A cysteine set among aromatic side chains is the most distinctive residue of this site, a surface of strands and loops on a DUF6314 domain-containing protein from Aliiroseovarius. The binder was a 117-residue nanobody.

Target sequence: MRLADFLGEWQIEREVAEETGAVHRLSGAAVFSAEPGGLLYREEGQLVTENGASFAASRVYHWCGLGDGRVKVLFADGRDFHMIDLTVAQPEDLHWCDPDQYRVSFDFSLWPTWQSVWNVSGPRKGYRMVTRYRR

Starting nanobody: QVQLQESGGGLVQPGGSLRLSCAASGSIFFNDTVGWYRQAPGKQREPVAISDFFLAPAYAEPVKGRFTISRDNAQNKVYLQMNSLKPEDTAVYYCWLKASRDGRSSWGQGTQVTVSS

Structure prediction before any mutation:
Amino acid sequence: MRLADFLGEWQIEREVAEETGAVHRLSGAAVFSAEPGGLLYREEGQLVTENGASFAASRVYHWCGLGDGRVKVLFADGRDFHMIDLTVAQPEDLHWCDPDQYRVSFDFSLWPTWQSVWNVSGPRKGYRMVTRYRR
Amino acid sequence: QVQLQESGGGLVQPGGSLRLSCAASGSIFFNDTVGWYRQAPGKQREPVAISDFFLAPAYAEPVKGRFTISRDNAQNKVYLQMNSLKPEDTAVYYCWLKASRDGRSSWGQGTQVTVSS
Repeated sequence: MRLADFLGEWQIEREVAEETGAVHRLSGAAVFSAEPGGLLYREEGQLVTENGASFAASRVYHWCGLGDGRVKVLFADGRDFHMIDLTVAQPEDLHWCDPDQYRVSFDFSLWPTWQSVWNVSGPRKGYRMVTRYRR
Repeated sequence: QVQLQESGGGLVQPGGSLRLSCAASGSIFFNDTVGWYRQAPGKQREPVAISDFFLAPAYAEPVKGRFTISRDNAQNKVYLQMNSLKPEDTAVYYCWLKASRDGRSSWGQGTQVTVSS
């Protein structure tokens, strides 16, 4: 995989399962657009809770290519978030934000369908978030 | 401890809209929980909207579909968009942050929202 392979629009479906048993779902789109040093990631969608309520949701990340097949993912404000090794089919990383642990894995093995999985744990939070991408 | 300051309150007619802003004096960390509470005269303070970075926002039943919480981590701000306002939304609105590091809450001083014809 190369960073340029992500350019453009993706349909997304997301499920979040909290340790409490609550489940949330989102459907929407993610768009990668070119910017200096990499791609701007923007997602937008409708997040639906277990009770059927619907909310608009959006996120922005910077995907910065490192020149060796790795991508540094930054929050919108430019702070480091995590890394993706595009040379492997199922890369993983860990972001520590004391006292919480944010573990991510990707699966590119069925390209152009791919997914991310976040497992988040801490003293006062716990959930799993799965996002599936297709075009 | 982060200090919070609300703005954007005021008088509005029923059916109108307001956008509340909350400025933090320090960093809002991505794993902190943010929210809005309100207190009407003679009533207890109640949650209105609560947001985590990855989770769906939780809203009080009376405001679902009408209010939207958002956050701007780059500017250390939290917002509440209030649409289709009703007289029963009249209250002092408080910005709230719960630091994930220690579980402690910080509160703003409040901003008055009055919905009246």

Nothing was tested at the bench, and all structures and effects on binding are a model's predictions. Residues are numbered sequentially along each chain, without an antibody numbering scheme. Every change was made in the binder and compared with the parent, the best design up to that point.

Trial 1 made F54I in CDR2. The phenylalanine had filled a largely hydrophobic pocket formed by target R59, F81, Y102, W118, V120, Y127 and M129. The variant ranked worse. The binder moved, and isoleucine lost the side-chain contacts with target R59, V120 and Y127, probably being too small to span the pocket.

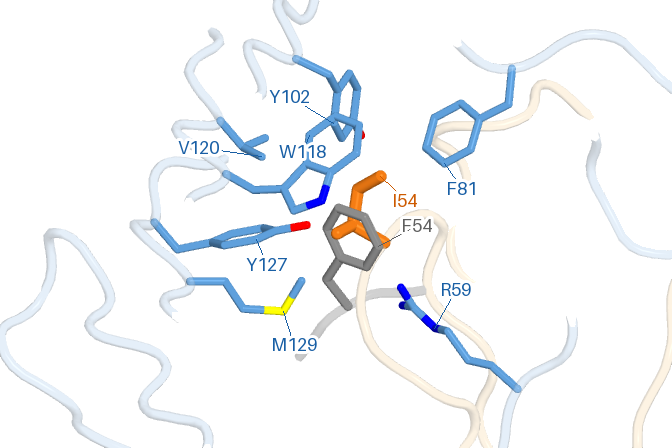
F54I near target F81, Y102 and W118, with the old side chain gray, the new one orange and target residues blue. In every panel, a dashed line is a polar contact in that particular model; the text goes by what most predictions agree on, which may be fewer bonds.

Trial 2 combined F30I+G103Y. In CDR1, F30 had rested against target F75, F81, H95, C97 and Y102, while G103 in CDR3 grazed target R124. Predicted affinity was far lower. No reliable binding geometry emerged, and the effects of the two changes could not be separated.

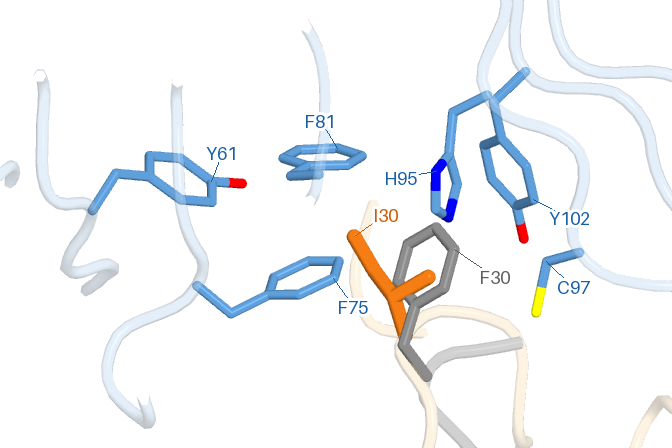
F30I among target F75, F81, H95, C97 and Y102.

Trial 3 introduced S100W in CDR3, where the serine hydrogen-bonded to target D100 and its backbone to target R124. This was predicted to be highly damaging. The binder could not be placed with confidence, perhaps because a bulky indole suited this polar spot poorly.

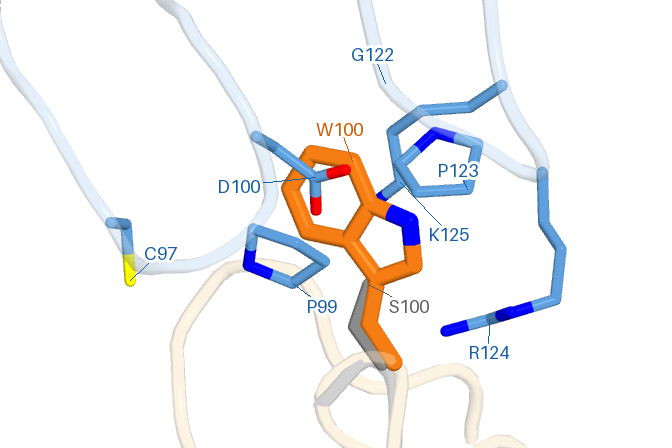
S100W beside target D100, R124 and K125.

In trial 4, G103D put an acid at the glycine that skimmed target R124. It ranked much worse. Despite the nearby positive charge, no dependable complex was modelled, leaving no contacts to explain the result.

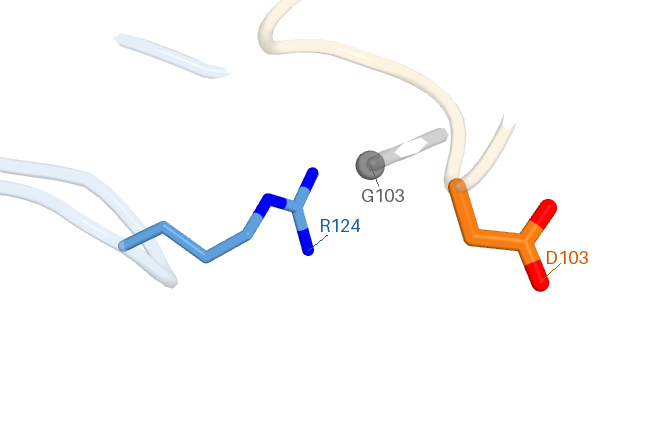
G103D next to target R124.

Trial 5 tested F54W at the phenylalanine lying against target W118, V120 and M129. Predicted affinity fell sharply. The binder's placement became uncertain, possibly because the larger ring did not fit the pocket.

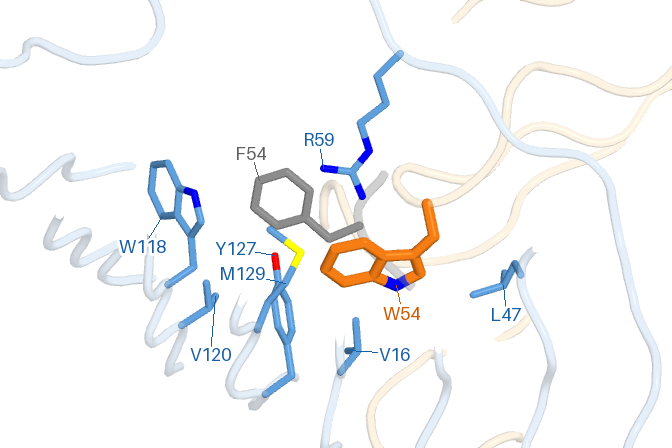
F54W with target R59, W118, Y127 and M129.

Trial 6 paired P57L+D102T. P57 in CDR2 had only brushed target F55, and D102 in CDR3 had only brushed target R124. The pair ranked far better and became the parent. The binder repositioned, and L57 formed a main-chain hydrogen bond with target S58, while T102 remained peripheral. Binder F30 moved from target F81, H95 and C97 toward R79, and framework P47 met target F55. Replacing proline frees a backbone NH, which may have allowed pairing with the target strand, although neither change was tested alone.

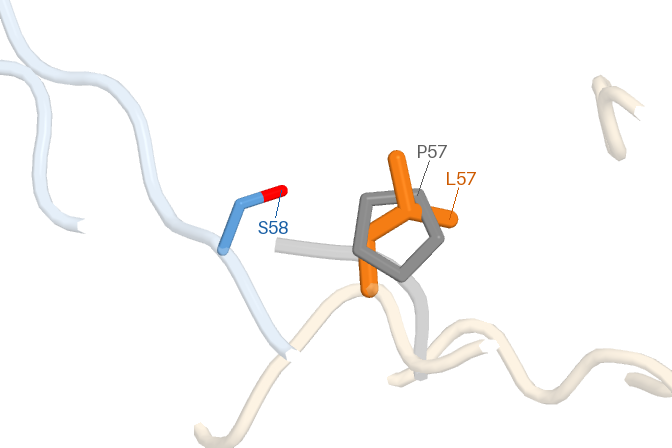
P57L alongside target S58.

Trial 7 made A58L at a CDR2 alanine that touched target A57. The change was predicted to be tolerated, with essentially no difference in rank, and was not kept. Leucine additionally reached target L47 and F55, so there seemed to be room here but little to gain.

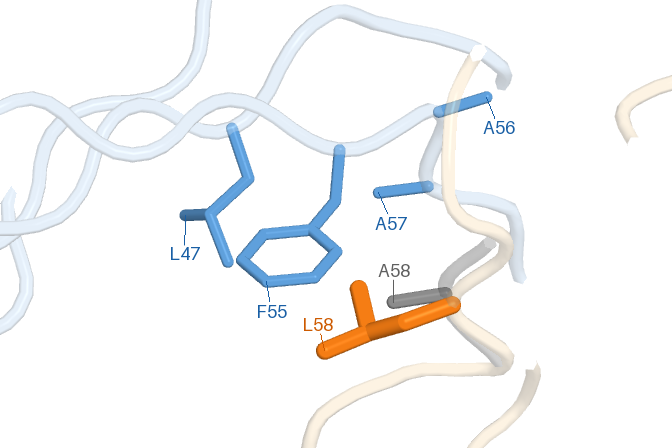
A58L near target L47, F55 and A57.

Trial 8 applied L57P+Y59H to CDR2 residues whose main chains bonded to target S58 and A56, respectively. The design ranked far worse. Both bonds disappeared, H59 lay against target F55, and the binder shifted, returning its F30 to the earlier contacts. Loss of strand pairing was a likely cause, though either change could have contributed.

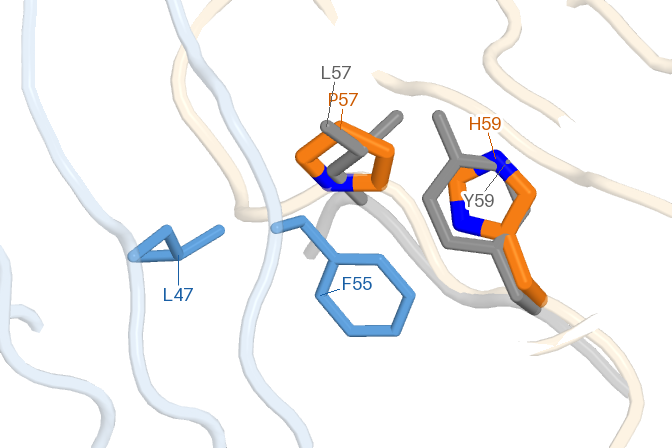
L57P+Y59H with target L47 and F55.

Trial 9 joined F30I+L57D. Binder F30 now leaned on target F75 and R79, and L57 held the backbone bond to target S58. Predicted affinity was lower. I30 touched target R79 and C97, and D57 retained the bond, which therefore did not require leucine. The cost might have come from the lost ring or the added charge.

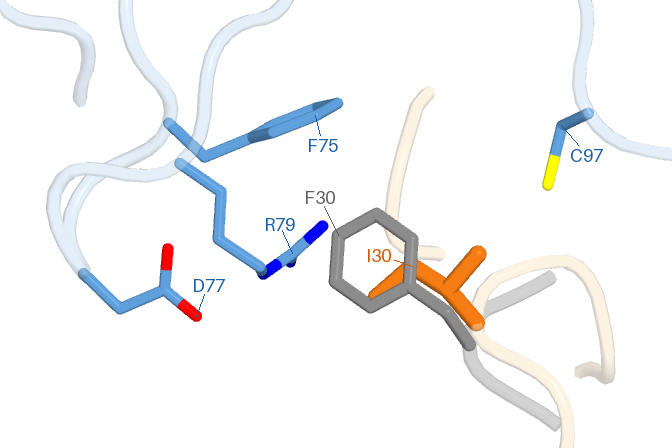
F30I near target F75, R79 and C97.

In trial 10, L55A shortened a CDR2 leucine that contacted target V16 and Y127. This was predicted to be advantageous, and the variant became the parent. A55 lay against target F75, which binder F30 and F53 no longer touched. Binder F53 gained target F81, N31 gained target Y102 and K125, and the backbone bond of F54 switched from target R59 to Y61. The smaller side chain probably let the loop settle differently.

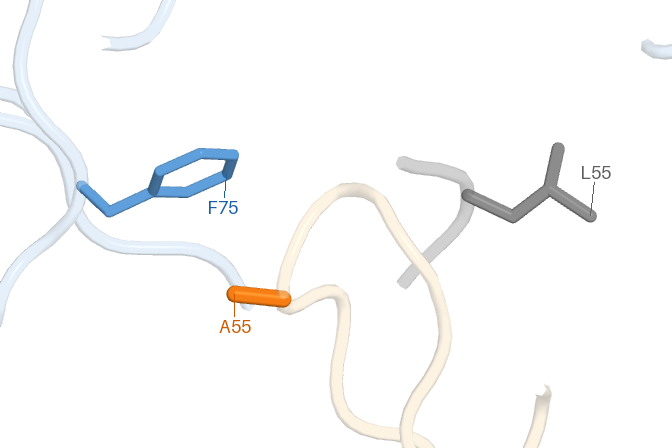
L55A beside target F75.

Trial 11 combined F53M+G103D. F53 in CDR2 had nestled against target F81, H95, C97 and Y102, and G103 lay at the fringe of target R124. The pair ranked worse. D103 made fuller contact with that arginine, but M53 kept only target Y102. Poorer aromatic packing may have been responsible, although G103D had also fared badly in an earlier parent.

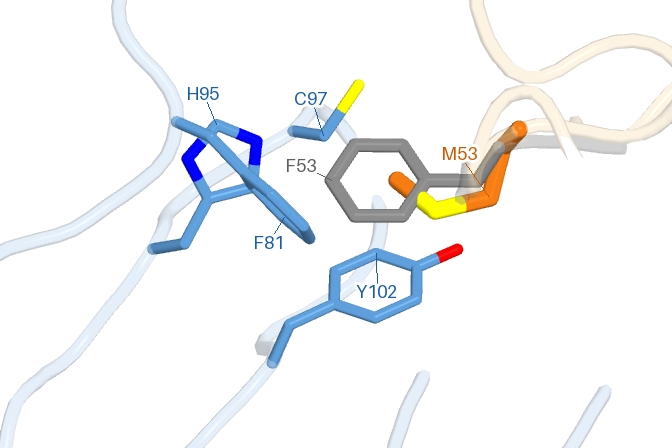
F53M among target F81, H95, C97 and Y102.

Trial 12 made F30D+F54Y, altering the binder residues that touched target R79 and filled the pocket, respectively. Predicted affinity was much lower. D30 formed a salt bridge with target R79, but Y54 lay against target F75, F81 and Y102, away from W118, V120, Y127 and M129. The new ion pair apparently could not offset a partly vacated pocket, though neither change was isolated.

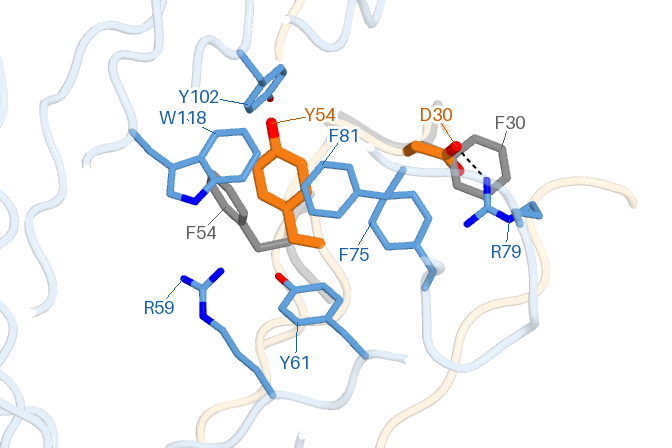
F30D+F54Y with target F75, R79, F81 and Y102.

Trial 13 tested Y59D+R101K. Y59 had supplied the backbone bond to target A56, and R101 in CDR3 had formed a salt bridge with target D98 and touched P99. Together they were predicted to be severely damaging. K101 preserved the salt bridge, whereas D59 had no stable partner and the binder was displaced, suggesting that position 59 was the larger problem.

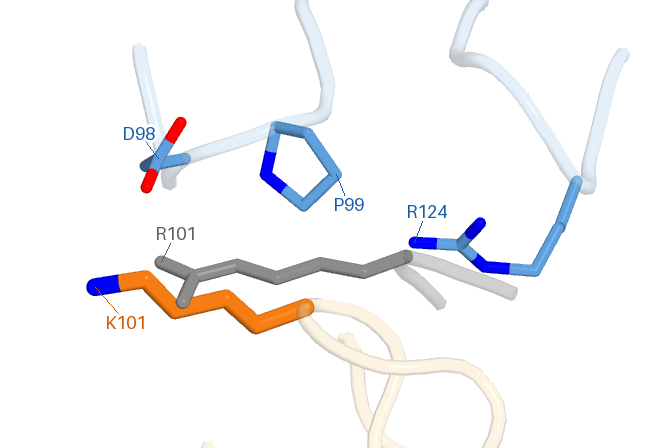
R101K near target D98, P99 and R124.

Trial 14 introduced F53L at the ring bordered by target F81, H95, C97 and Y102. It ranked far worse. Like methionine, leucine retained only target Y102, and binder A55 also lost target F75. Hydrophobicity alone seemed insufficient where a flat ring had bridged the patch.

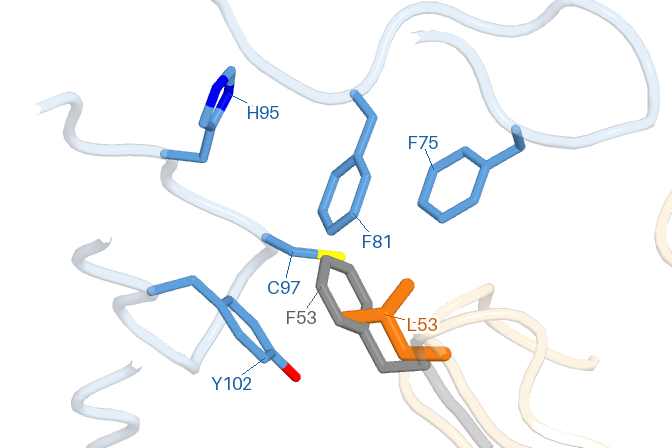
F53L with target F75, F81, H95, C97 and Y102.

Trial 15 made Y59D alone, at the tyrosine whose main chain paired with target A56. Predicted affinity dropped steeply, so this change was sufficient for a loss like that in trial 13. The binder shifted, the backbone bond was lost, and D59 took over from binder P47 against target F55. The tyrosine side chain may have helped keep the strands aligned.

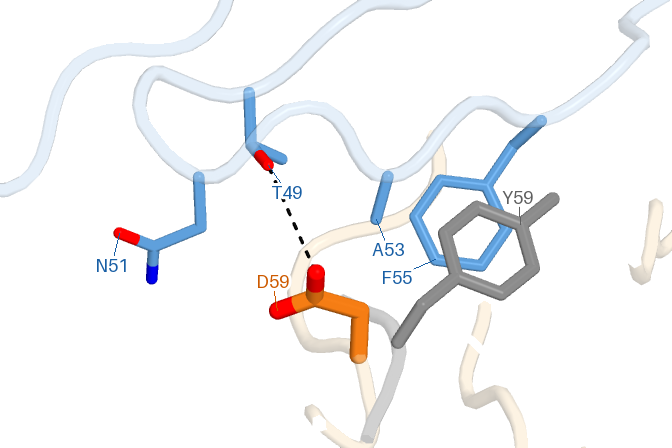
Y59D near target T49, N51, A53 and F55.

Trial 16 paired F54I+G103Y, replacing the pocket phenylalanine and the glycine near target R124. The result ranked much worse. No trustworthy arrangement was found. F54I had been unfavorable alone, but the share due to G103Y remained unknown.

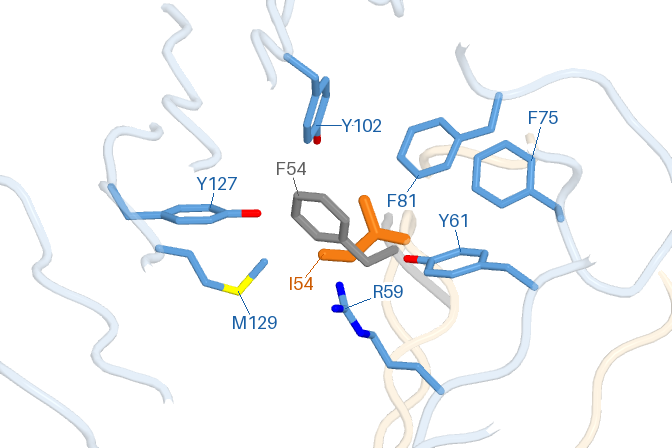
F54I among target R59, F81, Y102 and Y127.

In trial 17, Y59F removed just the hydroxyl from the residue backbone-bonded to target A56. This was predicted to be damaging, though less so than aspartate. F59 rested on target F55 without that bond, while binder A56 paired with target S58. Both ring and hydroxyl therefore appeared to help position this segment.

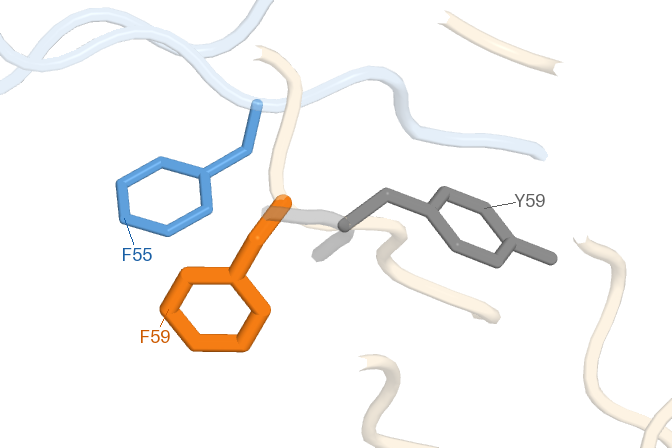
Y59F next to target F55.

Trial 18 revisited F54W in the current parent, where the phenylalanine still reached target W118, V120 and M129. Predicted affinity was lower. Tryptophan lay instead against target V16, H24, L47 and Y127, largely outside the pocket, again suggesting that it was too large.

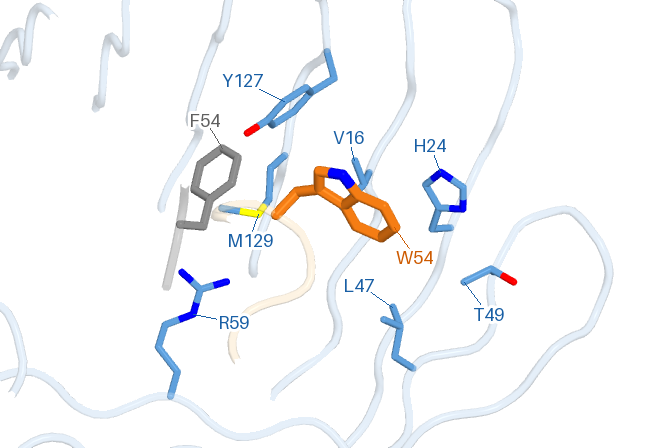
F54W with target V16, H24, L47 and Y127.

The best design came from trial 10, carried L55A+P57L+D102T, and ranked far better than the start, with a confidently predicted interface.

Final nanobody: QVQLQESGGGLVQPGGSLRLSCAASGSIFFNDTVGWYRQAPGKQREPVAISDFFAALAYAEPVKGRFTISRDNAQNKVYLQMNSLKPEDTAVYYCWLKASRTGRSSWGQGTQVTVSS

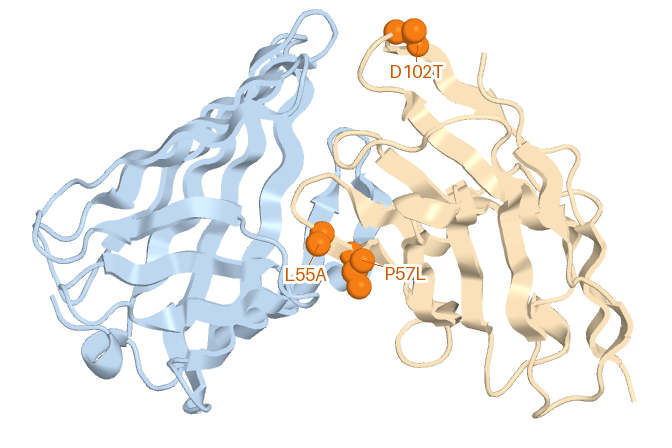
The final complex, with the target pale blue, the binder pale orange and side chains differing from the start as orange spheres.

Overall, the predictions favored phenylalanine at binder position 54, in the pocket lined by target Y102, W118, V120, Y127 and M129, and another at 53, against target F81, H95 and C97. They preferred a small side chain at 55, and main-chain pairing with target S58 and A56 through a non-proline residue at 57 and tyrosine at 59. The polar side of the site was met by binder N31 and S100, both hydrogen-bonded to target D100, and by R101, paired with target D98, although only serine was varied alone. Binder position 58 accepted leucine without benefit. The predictions argued against smaller or larger residues at 54, aliphatic ones at 53, tryptophan at 100 and aspartate at 59. Every design that replaced binder F30 or G103 also ranked worse, though mostly in combination with other changes.